# Side chains at the interface of a thioredoxin minibinder

The surface covered by this binder combined an exposed tryptophan, neighbouring threonines, an aspartate and a hydrophobic loop patch of alanine and methionine. It belonged to a bacterial thiol reductase thioredoxin, and the binder was a helical miniprotein of 70 residues. All structures and binding effects described here were computed, not measured.

Target sequence: MNNALSGGRTLYMEQPNSEIVQCSQCGAKNRVPLYRTNEKAKCGKCGSLLNPAAGEDEKPYLLRCTECGARNKVPAGKTDKGPVCGVCKKPLRTEEIFKPQPVMVTEASFQKDVLGSPLPVLLFAWAPWCTTCRTFMPVIDGYAREVRGRVRVAKMNVDQTPNLASTYAIMSVPQIFVFDGGKLRENFPGAMQKNEIEMRMSRYL

Starting binder: SKAERLLSRLIEVLEEGGFSESPLRAAKNYRDKIRNGEFKFESEEARRRTERQIEKIIEVYERKLRRRRQ

A model of the two together, with the target as the first chain:
């Protein structure tokens, strides 16, 4: 069967007259039909081009499996192709990594949007009565735009989330929390410059 | 200050309950910054609301301690 125009390239499928091509970025082996070896065939695990001369390399997305917590590199072109976790084989949750942000977190959405995120989450706790918070908002909003798809940036109005504020002992605003893999990793008070945010988040990227 | 006294009470409740190290460390750090002048409230409203929030947190953990004793 000749499927030269497939937009949904399936790199793990066995094909007649195929070869195994090892991804140069993540090492995964991919079965590629011989008639497509010079095309934009992408790694099924990380999405990198298997033939770099066929196109530009794009930085892969780093996603945690929401079932087992394993980190997975998903190629930029494969996020909409139903990638699965390399460890537990369950579907990776890619459908929401590009949703508009900052994400407005509520009591009801915290589990899904923060603890269940396949991306590291920067959670900005704020309140309407906090002038420093409002001054800092443009920094958070700008960062959110820059890192869409790589870091989930979320805002939480502590006046509207009393149970979460108590659980995380939010005693002052602004406050920044970093979650990764459903676990709180960092907790720091106050506002900070965008370059410091970038520095602190780099270890999750 | 009232905020400092509330934080001291919260620290006591958190230590007695052994709940989680993160809130305890946060409360201690916040109290230390208030004590040594590194933190000042930006307004009276900010101070009042922060103190009310700390009171609510104390109540949550005091209820948790009471349930453990029953």

In the starting model, binder residues L10, A27, Y30 and I54 gathered around target M171, while the binder's P23 and I57 rested against target A169. Binder A46 and R49 lay against target W129, with R49 also forming a salt bridge to target D159. From a loop, binder E42 reached the target's T131 and T132.

Each candidate was made from the best design so far, called the baseline, and compared with it. Changes always refer to binder residues.

## 1. E42I

When the binder was edited by E42I, it was predicted to bind less strongly. The loop glutamate had hydrogen-bonded to the backbone of target T131 and T132 and to the T132 side chain, while leaning against T131. Isoleucine has no side-chain oxygens to accept those bonds, a likely reason for the loss, although the candidate could not be placed reliably on the target. E42 stayed.

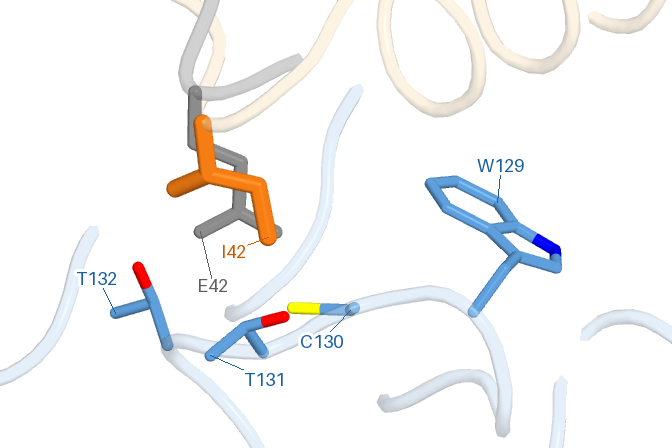
E42I overlaid on the baseline pose, with the old side chain in gray, the new one in orange and target W129, C130, T131 and T132 in blue. Each close-up shows one of several predicted models, with close polar atoms joined by dashes; only those that persist from model to model count as bonds in the text.

## 2. E42K

A quick look at the prediction for E42K suggested that it hurt binding. Lysine kept the position polar, but its amine donates hydrogen bonds where glutamate accepts them. No dependable bound arrangement emerged, so a need for an acceptor beside target T131 and T132 remained an inference. The change was dropped.

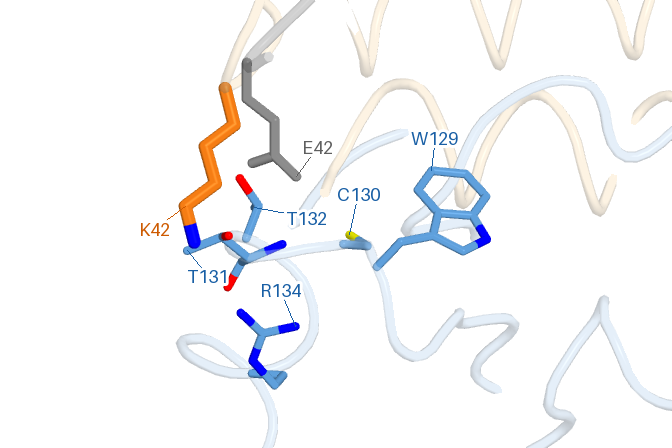
E42K overlaid on the baseline pose beside target W129, T131, T132 and R134.

## 3. L10V

Carrying L10V, the binder was expected to attach less firmly. L10 had extended from the first helix to meet target M171. Valine is shorter and less favorable in a helix, so it may have left a gap or loosened the fold. Its own contacts were uncertain, and the baseline stood.

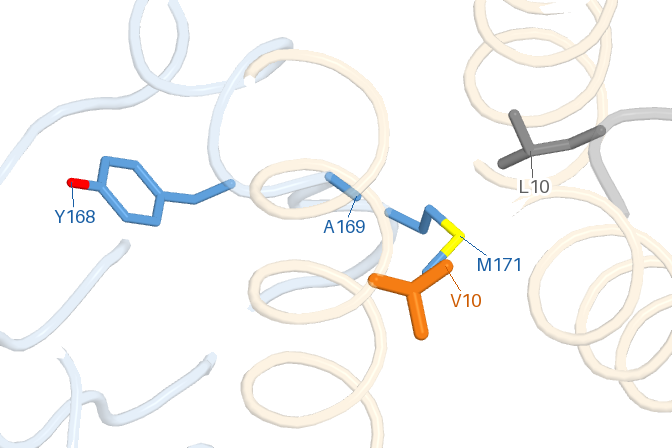
L10V superimposed on the baseline near target Y168, A169 and M171.

## 4. Y30F

With Y30F edited in, computed binding was weaker. The tyrosine, on the second helix, had lain against target M171 and S172. Phenylalanine keeps the ring but lacks the hydroxyl, which suggested that a polar tip was useful here. The starting contacts included no hydrogen bond from that tip to the target, however, and the candidate's placement was unreliable, so the cause stayed open. Y30 was retained.

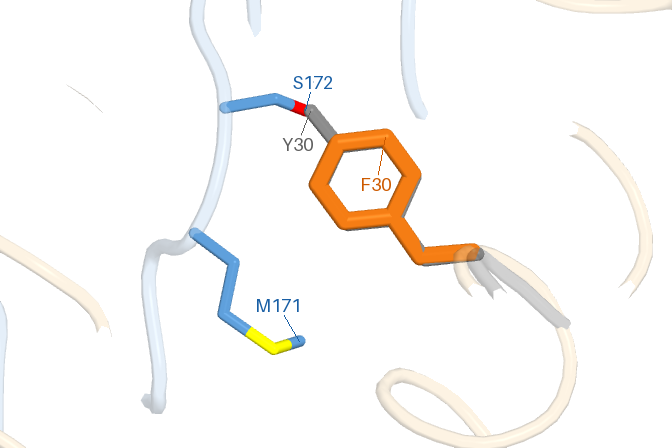
Y30F laid onto the baseline pose next to target M171 and S172.

## 5. Q53M

In the prediction, Q53M appeared to hurt binding. Q53, on the third helix, had only grazed target A165, S166 and I170. Methionine gave up an amide able to donate hydrogen bonds, perhaps a poor trade beside exposed target backbone. There was no trustworthy model of the new complex to check this against, and the change was set aside.

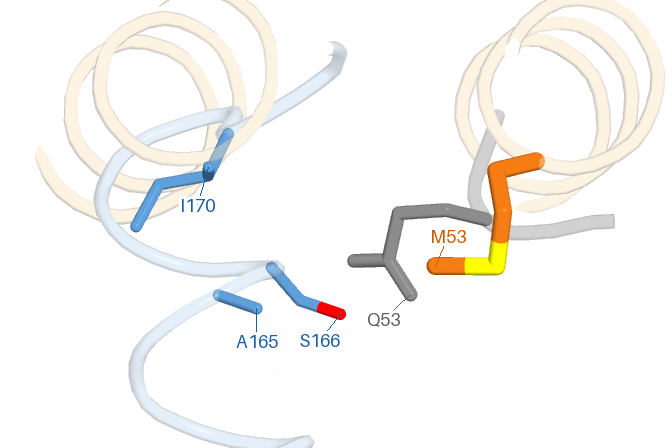
Q53M overlaid on the baseline pose with target A165, S166 and I170.

## 6. A27K

Bearing A27K, the binder was predicted to hold the target less firmly. The small alanine on the second helix had fitted against target M171. A long, charged lysine probably crowded that hydrophobic contact, though the calculation did not settle where this candidate sat. The starting design remained the baseline.

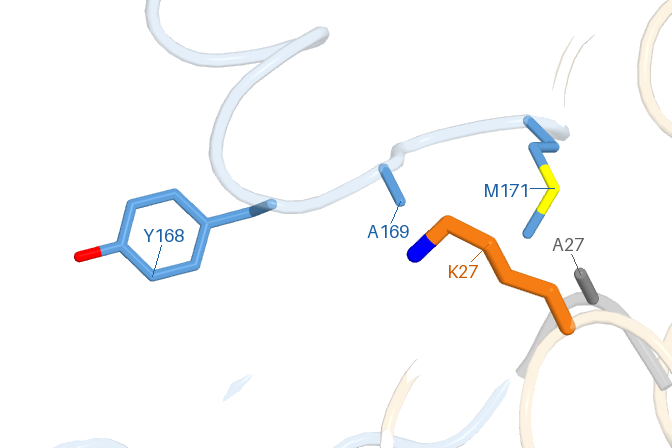
A27K superimposed on the baseline beside target Y168, A169 and M171.

## 7. K56R

Once edited by K56R, the binder was expected to bind more strongly. Lysine at this third-helix position had just brushed target S166, and arginine did the same, so the contacts did not explain the gain. Arginine keeps the positive charge and tends to favor helices somewhat more, which may have contributed. K56R was carried into the new baseline.

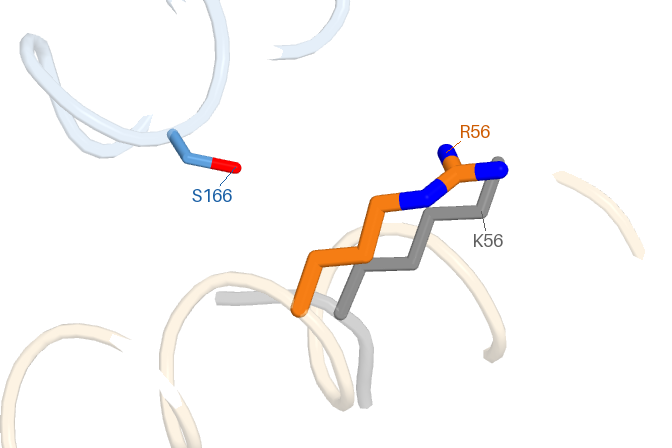
K56R shown with target S166.

## 8. L7P

The computed verdict on L7P was that it hurt binding badly. L7, in the first helix, had made only glancing contact with target M171, so losing that contact seemed too small a cause. Proline lacks the backbone NH needed for helical hydrogen bonding and probably disrupted the helix supporting binder L10. The candidate had no convincing bound position and was discarded.

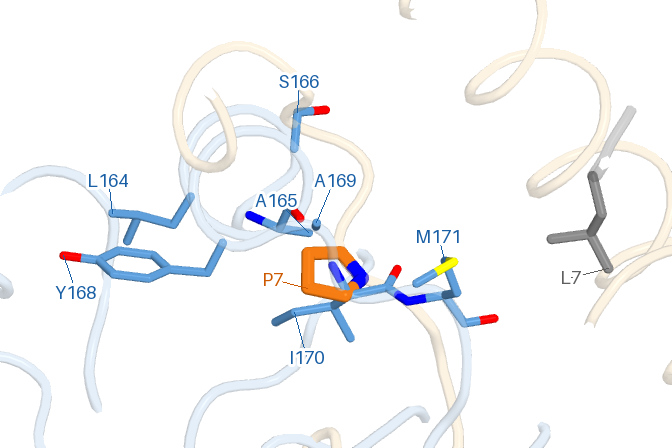
L7P laid onto the baseline pose near target residues including A169, I170 and M171.

## 9. T50M

Carrying T50M, the binder was modelled as attaching less firmly. T50, on the third helix, had scarcely reached target W129 and M171, whereas methionine settled against M171. Binder L7 also gained contact with M171, and binder Y30 formed a hydrogen bond to target S172.

Elsewhere, binder A27 came away from M171, and binder E42 lost both its packing and its backbone hydrogen bond with target T131. The larger side chain seemed to have shifted the interface, costing more than it added locally. T50 was kept.

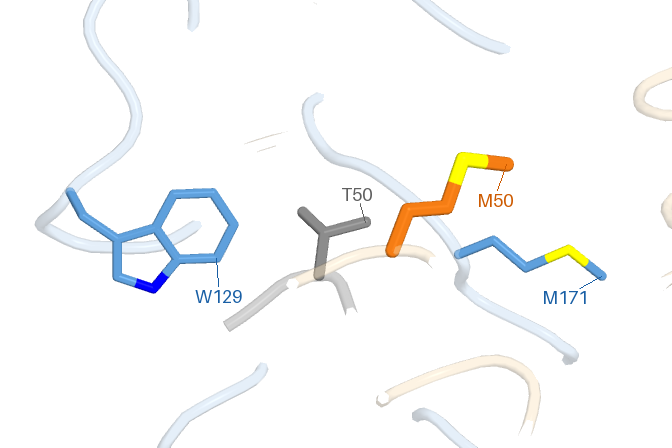
T50M shown with target W129 and M171.

## 10. L10F

When the binder was edited by L10F, its predicted binding grew stronger. Leucine had met target M171, and phenylalanine covered both M171 and A169, although binder P23 lost its own contact with A169. The broad ring plausibly filled this hydrophobic patch better, consistent with the poorer showing of the smaller valine. L10F joined K56R in the baseline.

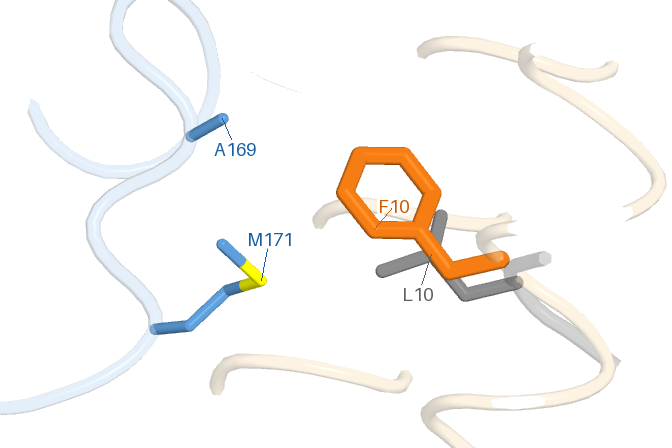
L10F beside target A169 and M171.

## 11. E42I

A pass with E42I on the updated baseline predicted severe harm to binding. Glutamate had still been hydrogen-bonded to target T131 and T132, and the isoleucine candidate again could not be positioned with confidence. The improvements elsewhere had apparently not made this polar contact dispensable, so E42 stayed.

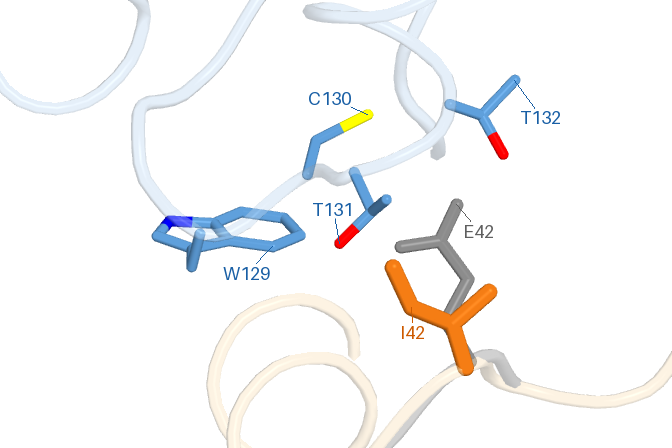
E42I overlaid on the baseline pose with target W129, C130, T131 and T132.

## 12. F10M

With F10M, the binder was expected to attach far less firmly. The change removed the ring spanning target A169 and M171, and left the bound arrangement uncertain. Methionine is hydrophobic but narrow and flexible, so the result suggested that shape and rigidity mattered here as well. The baseline kept F10.

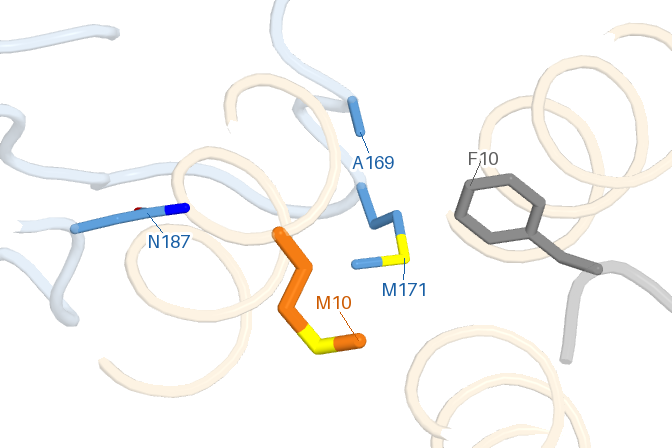
F10M superimposed on the baseline near target A169, M171 and N187.

## 13. I57V

Edited by I57V, the binder was computed to bind less strongly. In this baseline, I57 on the third helix lay against target S166, A169 and M171. Valine, smaller by a single carbon, retained only A169. The shorter reach probably accounted for the loss, and the change was not adopted.

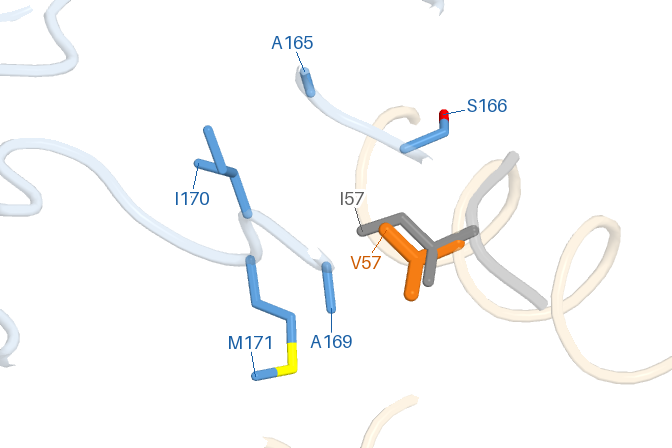
I57V shown with target A165, S166, A169, I170 and M171.

## 14. E42R

Judging by the prediction, E42R hurt binding greatly. Arginine put a bulky, positive donor where glutamate had bonded to target T131 and T132. No reliable complex was obtained, but isoleucine, lysine and arginine all lacked the carboxylate, making its removal the simplest shared explanation. The baseline was unchanged.

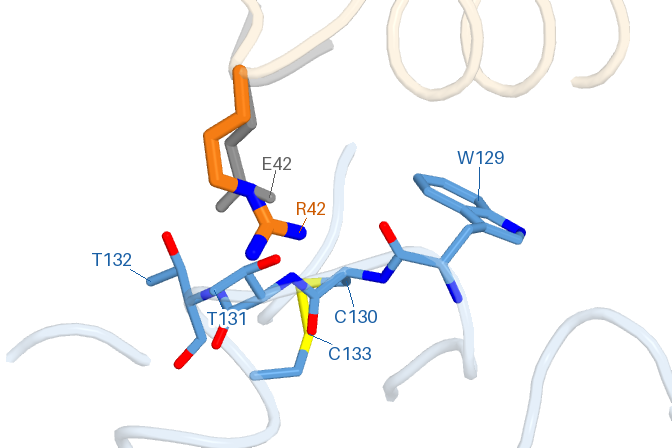
E42R laid onto the baseline pose beside target W129, C130, T131, T132 and C133.

## 15. Q53R

Carrying Q53R, the binder was predicted to attach far more firmly. In the current baseline, Q53 had hydrogen-bonded to the backbone of target I170. Arginine kept that bond, extended the bonding to the backbone of target M171, and lay against target V158 and A165. Its long stem and donor-rich tip seemed to supply packing and hydrogen bonding together, whereas methionine could have offered only packing.

Binder L7 also gained contact with target M171. Binder E42 exchanged its hydrogen bonds to target T132 for bonding to the T131 side chain and contact with target C130. Q53R was kept.

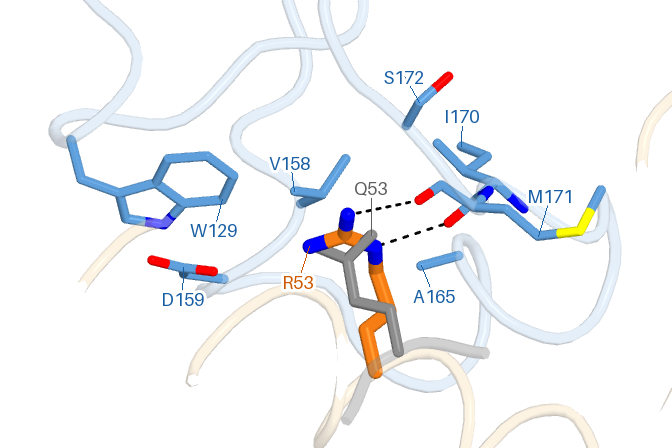
Q53R among target residues including V158, A165, I170 and M171.

## The resulting design

The best design overall carried L10F/Q53R/K56R. Its predicted binding was far better than that of the start, and its interface was modelled with confidence.

Final binder: SKAERLLSRFIEVLEEGGFSESPLRAAKNYRDKIRNGEFKFESEEARRRTERRIERIIEVYERKLRRRRQ

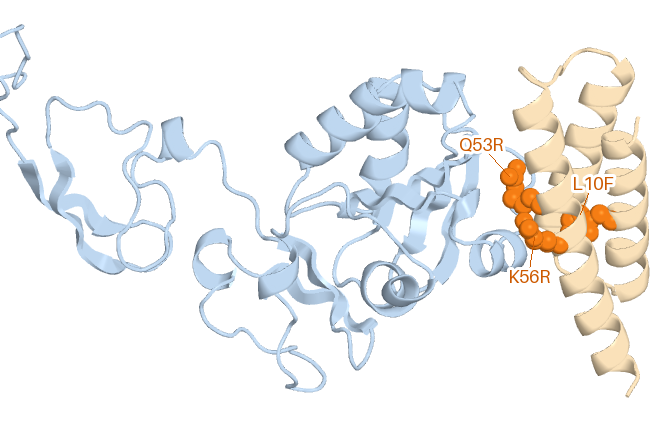
The whole final complex, with the target in pale blue, the binder in pale orange and the L10F/Q53R/K56R side chains as orange spheres.

## What this target wanted from a binder

The predictions favored a close hydrophobic fit around target A169 and M171. On the binder, that meant phenylalanine at 10, a small alanine at 27, tyrosine at 30 and isoleucine at 57, supported by L7 and I54. They also favored polar groups matched to the target's backbone: glutamate at binder position 42 beside target T131, and arginine at 53 reaching target I170 and M171.

Arginine was preferred to lysine at binder position 56 for unclear reasons, though it touched target P162 in the final model. Binder E45, A46 and R49 covered target W129, with R49 paired to target D159, but these positions were never varied.

The predictions argued against hydrophobic or positive replacements at 42, smaller or more flexible side chains at 10, valine at 57, lysine at 27, loss of the hydroxyl at 30, methionine at 50 or 53, and proline within the first helix.